The target is the thiol:disulfide interchange protein DsbD N-terminal domain-containing protein from Acidobacteriota.

Target sequence: MNAMRLGLCALILAGFAAAQDFPPGSRAPSIEYFPPEITTVYRGHAKPVQLQFRIASGFHINSNRPKQEYLKKTELKLDAPTDIAILKVTYPAGEDRSFPFSPDEKLSVYTGDFAVAVSVRPLKTVLPTKYAVHGTLKYQACDNAACYPPKQMPVSFEIKVVKDPNANKRRNPAQSPHAHR

Starting binder: EEEEEEEEEEDDDDGGGRRRRVTIRELRRRIRFILRYIERIRGLPETTPEDREEIRELERIVERFERRLRRRER

Backbone model:
């Protein structure tokens, strides 16, 4: 098999890669998370909660829909109490930008400040009190030269569930959870 | 009979009617980028099983790109 230059780049070495191009021992720089103020939600109703983040200057992260398979998307994973439904997680659109390490391609990225919206719905029968939702944001940060390994950071927010003042006006026929299951 | 409000999210579909071909030069840059990324993982003071699996996955991607290069340079 006559592979023309195939193994040559993979073959060696080495030496031109970058002794000390990047700080050793660094995954990604941390991004900042700004927890929202407690959000009041009527039980049985959906309401969005905005999770705010800030990316340090000189860095970007991949959007939730990167264009290249080897880039890791920004992804929020939530662990909510059973009585609090997570209906939808909405990410902002990425910005298409080119960078020196990939000048012929546009990357879909976030820079600076961005927010992820989470639509929550407390069950109609949940006790009206405060609930915490926990989770993690997984992201891969990059500078102008290359990307770092992905990083996860903890996030959380609180909601205050209150009774819907109009609940009794609807005469909901399925007011009790009579599940034959 | 009031339905519960439901937020809908529009899908970001940038795939319209346009498909871009990756050039030979771009394939080489992707391989180089992935190899550099692997070196960043190997440069961590400690790697996890997840990190090592990531390297294996990246190596599979490189192999696929190298096969595409061989086909286009034949």
């Amino acid at each position: 098999m006559n592979a023309m230059r195939l193994g040559l780049c993979a073959l060696i070495l080495a030496g031109f890669a970058a002794a000390q191009d990047f700080p050793p021992g660094s995954r990604a720089p941390s991004i900042e998370y700004f927890p929202p103020e407690i959000t009041t939600v009527y039980r049985g109703h959906a309401k969005p909660v905005q999770l705010q983040f800030r990316i340090a200057s000189g860095f970007h992260i991949n959007s939730n829909r990167p264009k290249q398979e080897y880039l890791k998307k920004t992804e929020l994973k939530l662990d909510a109490p059973t009585d609090i439904a997570i209906l939808k997680v909405t990410y902002p659109a990425g910005e298409d930008r080119s960078f020196p390490f990939s000048p012929d391609e546009k990357l879909s990225v976030y820079t600076g400040d961005f927010a992820v919206a989470v639509s929550v719905r407390p069950l109609k029968t949940v006790l009206p009190t405060k609930y915490a939702v926990h989770g993690t944001l997984k992201y891969q940060a990059c500078d102008n030269a290359a990307c770092y390994p992905p990083k996860q950071m903890p996030v959380s927010f609180e909601i205050k569930v209150v009774k819907d003042p109009n609940a009794n006006k609807r005469r909901n026929p399925a007011q009790s959870p009579h599940a034959h299951r | 009979e009031e339905e519960e409000e439901e937020e809908e999210e529009e899908d970001d579909d940038d795939g319209g009617g346009r498909r871009r071909r990756v050039t030979i030069r771009e394939l080489r840059r992707r391989i180089r980028f992935i190899l550099r990324y692997i070196e960043r993982i190997r440069g961590l003071p400690e790697t996890t099983p997840e990190d090592r699996e990531e390297i294996r996955e990246l190596e599979r991607i490189v192999e696929r790109f190298e096969r595409r290069l061989r086909r286009r340079e034949r």

All structures and outcomes here are predicted by a model, and none has been measured.

## Variant 1

E54→H/I61→P makes a poorer predicted binder than the starting design, which remains the running best. In the binder's second helix, E54 forms a salt bridge with target K72, and I61 rests against target E69 and Y70. The variant cannot be placed reliably, so its contacts are unknown. Proline may disrupt the helix, but the two effects cannot be separated.

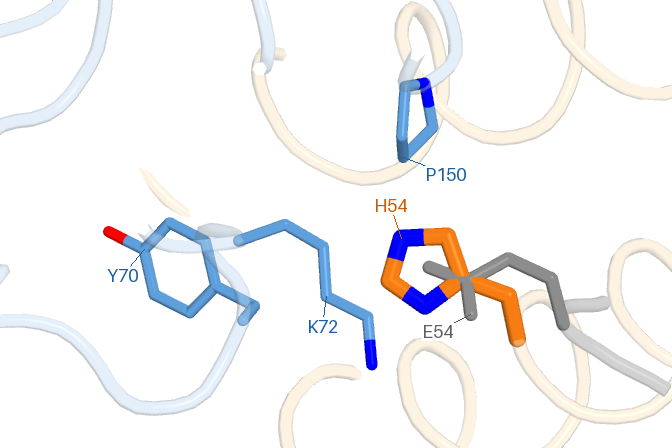
E54→H near target Y70, K72 and P150, with the old side chain gray, the new one orange and target residues blue. Dashes in these pictures mark polar contacts in a single prediction; some don't hold up in repeat predictions, and the text doesn't count them.

## Variant 2

E26→D leaves predicted binding about the same and is not kept. In the first helix, E26 touches the target's acidic D104 and E105. Aspartate is shorter but still negative, so like charges remain close together.

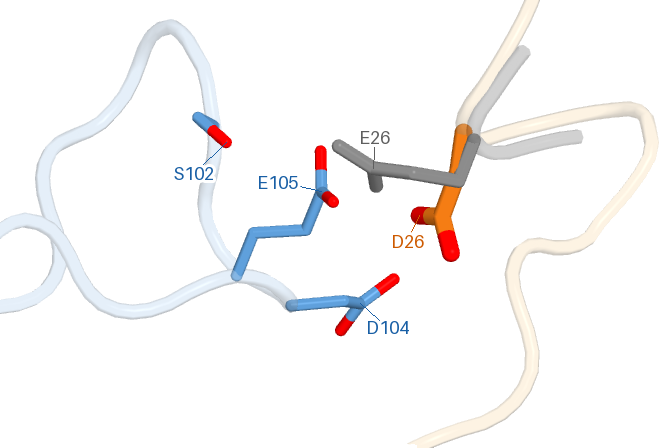
E26→D beside target S102, D104 and E105.

## Variant 3

With E4→W, the design is neither a better nor a poorer predicted binder. Neither side chain at this loop position makes lasting contact with the target, and E4 stays.

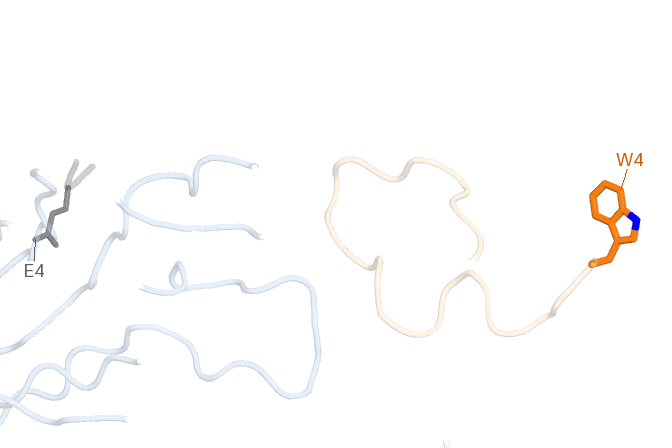
E4→W, with the old binder overlaid on the new pose and no target residue near enough to draw.

## Variant 4

Y37→T gives a far better predicted binder and becomes the running best. In the first helix, Y37 hydrogen-bonds to target Q140 and leans on P149. Threonine instead lies against target C147 and hydrogen-bonds to its backbone.

The binder shifts: its F33 leaves target L71 and gains A145 and A146, while its R29 reaches target S102. A small polar side chain probably lets the helix settle against this target loop.

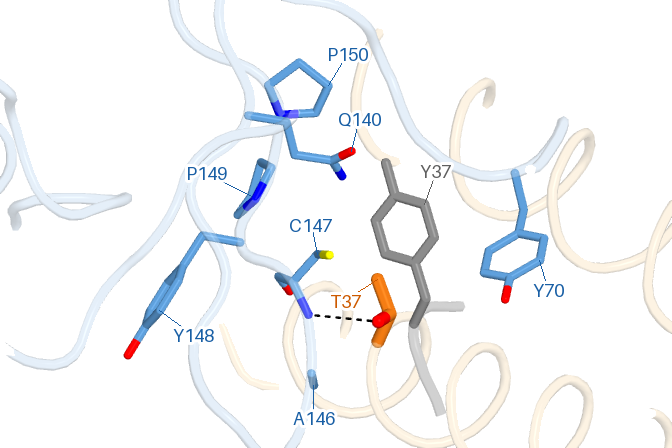
Y37→T among target Q140, C147, Y148 and P149.

## Variant 5

R30→K/R36→W/R40→K/I61→A is a far poorer predicted binder and is dropped. In the running best, R30 and R40 form salt bridges with target E105 and D143, respectively. R36 and R40 hydrogen-bond to the target backbone at A145 and A146, and I61 meets target E69 and Y70.

No dependable pose emerges. Lysine keeps arginine's charge but offers fewer hydrogen bonds, though any of these mutations could be responsible.

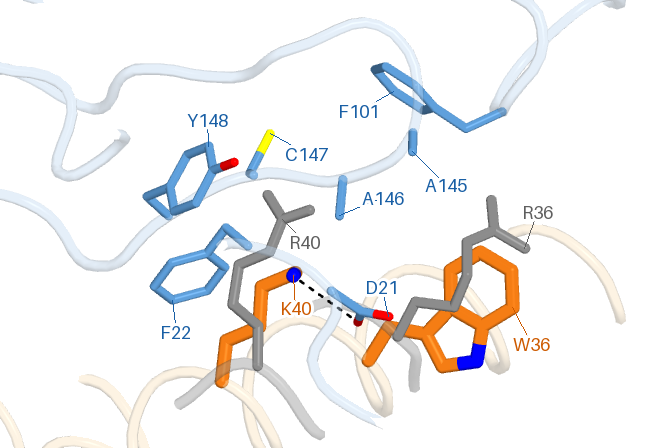
R40→K and R36→W near target A145, A146, C147 and Y148.

## Variant 6

T37→Y/L44→I yields a much poorer predicted binder, so the running best stands. Tyrosine recovers its hydrogen bond to target Q140 but gives up the one to the C147 backbone, and binder F33 loses target A145. In the binder's loop, I44 touches target R27 and P149 just as leucine does. Together with variant 4, this points to tyrosine as the likely cause.

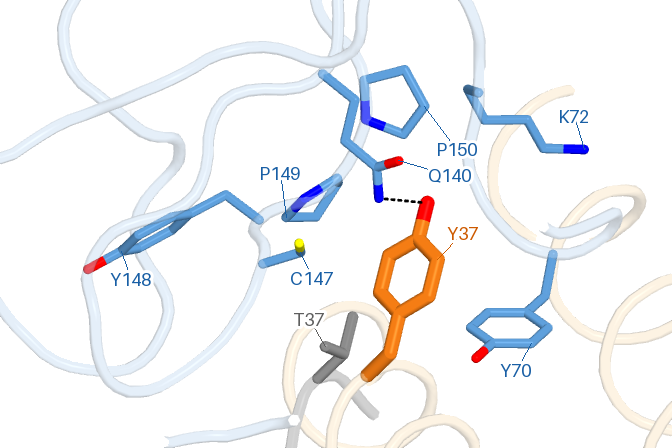
T37→Y near target Q140, C147, Y148, P149 and P150.

## Variant 7

F33→R/I41→Q/L58→I/R64→M is also a far poorer predicted binder and is discarded. Binder F33 normally nestles among target Y70, F101 and A145 to C147, while binder I41 meets target P149. In the second helix, L58 grazes target Y70 and R64 pairs with target E69.

The variant's placement is uncertain. Putting polar groups at nonpolar contacts and removing a salt bridge could both contribute.

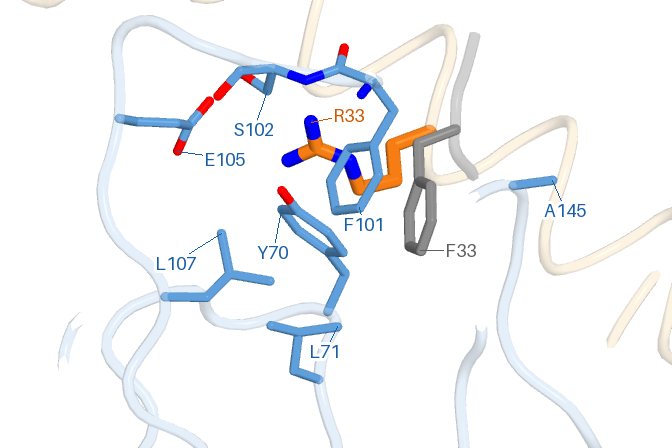
F33→R near target Y70, L71, F101 and A145, with the variant overlaid on the earlier design's pose.

## Variant 8

D13→L/F65→Y produces a better predicted binder, the new running best. In the second helix, F65 contacts target Y70, whereas tyrosine lies against target E69 and hydrogen-bonds to it. Loop residue D13 touches target K67, but leucine has no regular partner. A hydroxyl beside a carboxylate plausibly explains the gain, although neither mutation is tested alone.

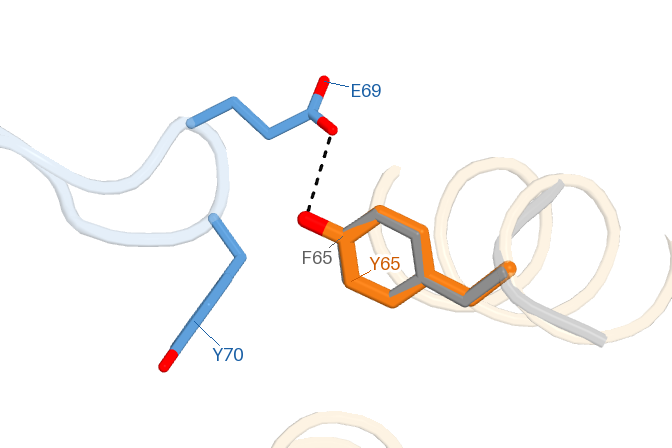
F65→Y beside target E69 and Y70.

## Variant 9

R30→L/E54→W makes a far poorer predicted binder and is set aside. L30 touches target Y70 and F101 but cannot replace arginine's salt bridge to E105. W54 spreads over target Y70, L71, K72 and P150, giving up glutamate's salt bridge to K72. The pose moves, and the added nonpolar contact apparently fails to compensate.

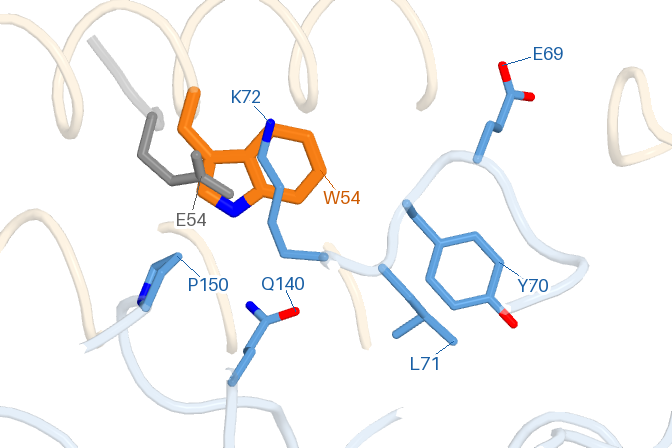
W54, from E54→W, among target Y70, L71, K72 and P150.

## Variant 10

L13→I/R30→F/F33→R/R64→M is a much poorer predicted binder and is not adopted. In a shifted pose, F30 meets target Y70, L71 and C147. R33 hydrogen-bonds to target H60 and the D143 backbone but leaves Y70, as does binder I34. The salt bridges from positions 30 and 64 to target E105 and E69 disappear, while position 13 stays off the interface. New hydrogen bonds do not guarantee a better overall fit.

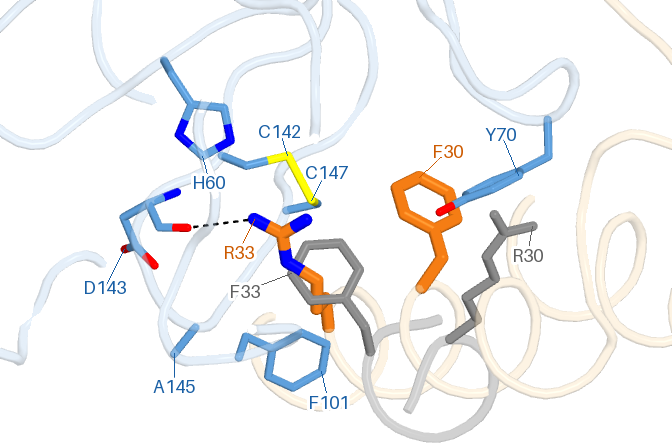
F33→R and R30→F near target H60, Y70, F101, D143 and C147.

## Variant 11

E26→R/R29→Y/E54→L/E63→R is a better predicted binder and takes over as the running best. R26 replaces a like-charge encounter with a salt bridge to target E105. Y29 gives up arginine's salt bridge to target D104 and lies against F99 and S102. L54 keeps contact with target P150 without pairing with K72, so that salt bridge appears dispensable at this position. Position 63 has no lasting contact before or after.

Charge reversal suits this acidic patch, and tyrosine suits an aromatic neighbor, but credit belongs to the set.

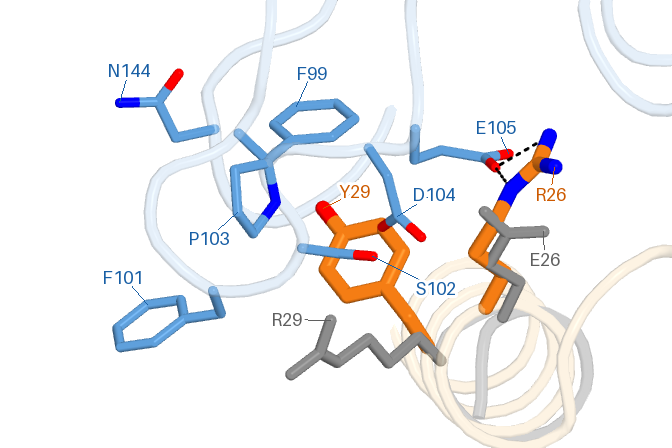
R29→Y and E26→R near target F99, S102, D104 and E105.

## Variant 12

R25→N gives a comparable predicted binder and is not carried forward. The first helix loses a salt bridge to target D104, and binder Y29 loses target F99. The contacts do not explain why this costs so little.

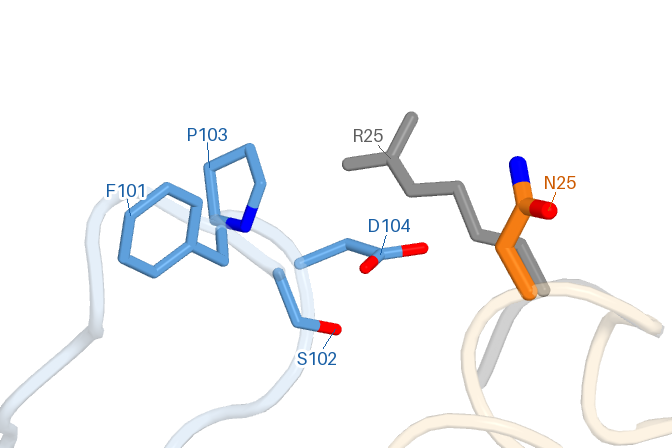
R25→N near target F101, S102, P103 and D104.

## Variant 13

F33→G/T37→Y results in a poorer predicted binder, leaving the running best in place. Glycine only brushes target A146, where phenylalanine reaches Y70, F99 and A145 to C147. Y37 again trades the target's C147 backbone for Q140. The binder moves, and its R26 loses the salt bridge to target E105. Both the missing ring at 33 and the added bulk at 37 may hurt.

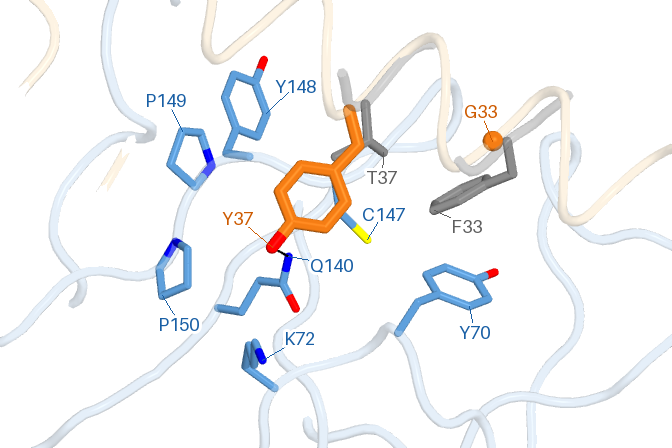
T37→Y and F33→G near target Y70, Q140, C147 and Y148.

## Variant 14

Y29→M/F33→W/R40→W/I41→L is a far poorer predicted binder and is rejected. M29 loses target F99, while W33 keeps much of phenylalanine's neighborhood and L41 still meets target P149. W40 loses the salt bridge to target D143 and the hydrogen bond to the A146 backbone, bonding instead to the S26 backbone. As the pose shifts, binder T37 leaves target C147. The larger rings may keep the helix from seating against this loop.

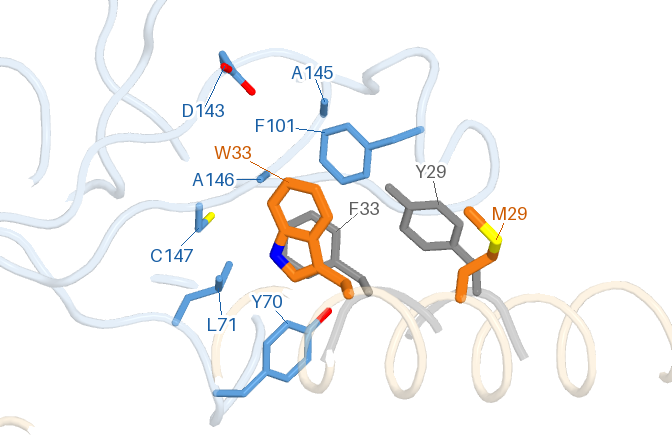
F33→W and Y29→M near target Y70, F101, A146 and C147.

## Variant 15

T23→V brings no appreciable change in predicted binding and is not kept. Threonine, just before the first helix, only skims target D104, and valine makes no consistent contact. Binder V22 gains contact with target D104 as binder R26 loses it, a seemingly even exchange.

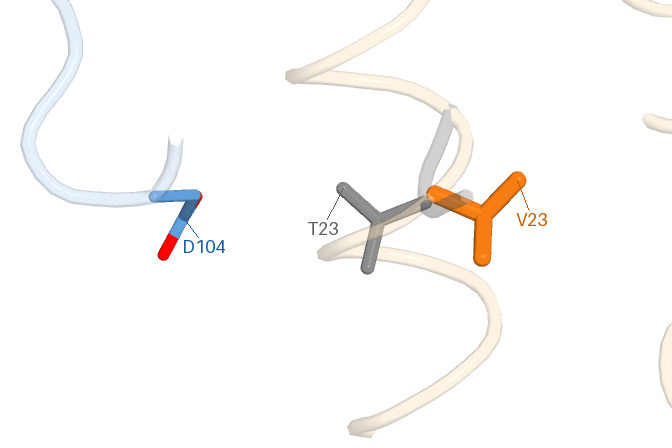
T23→V beside target D104.

## What the target wants

The overall best is variant 11, a far better predicted binder than the start. It carries D13→L/E26→R/R29→Y/Y37→T/E54→L/E63→R/F65→Y.

Final binder: EEEEEEEEEEDDLDGGGRRRRVTIRRLRYRIRFILRTIERIRGLPETTPEDRELIRELERIVRRYERRLRRRER

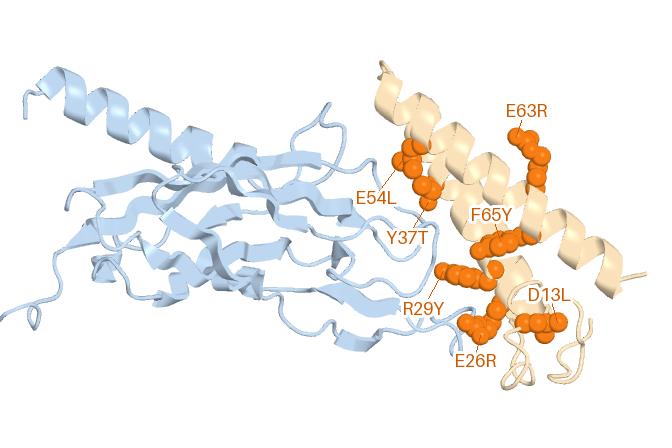
The final complex, with the target pale blue, the binder pale orange and side chains that differ from the start as orange spheres.

The predictions favor a first helix seated against the target's D143 to P150 loop. The clearest preference is for small, polar threonine at binder position 37, bonded to the target's C147 backbone. Around it, the favored design has phenylalanine at 33 against target Y70 and F99, arginines at 36 and 40 for the loop's backbone and D143, and aliphatic residues at 41 and 44 for target P149.

Elsewhere, the predictions favor arginines at binder positions 26 and 30 facing target E105, and tyrosine at 29 beside target F99. In the second helix, they favor leucine at 54 against target P150, isoleucine at 61 against target Y70, and arginine at 64 and tyrosine at 65 for target E69. These preferences rest on combined mutations, so they are less certain. Binder positions 4, 23 and 25 tolerate the substitutions tried.

The predictions argue against tyrosine at 37 and, more tentatively, against replacing the binder's R30, F33, R40 or R64, or putting proline inside the second helix.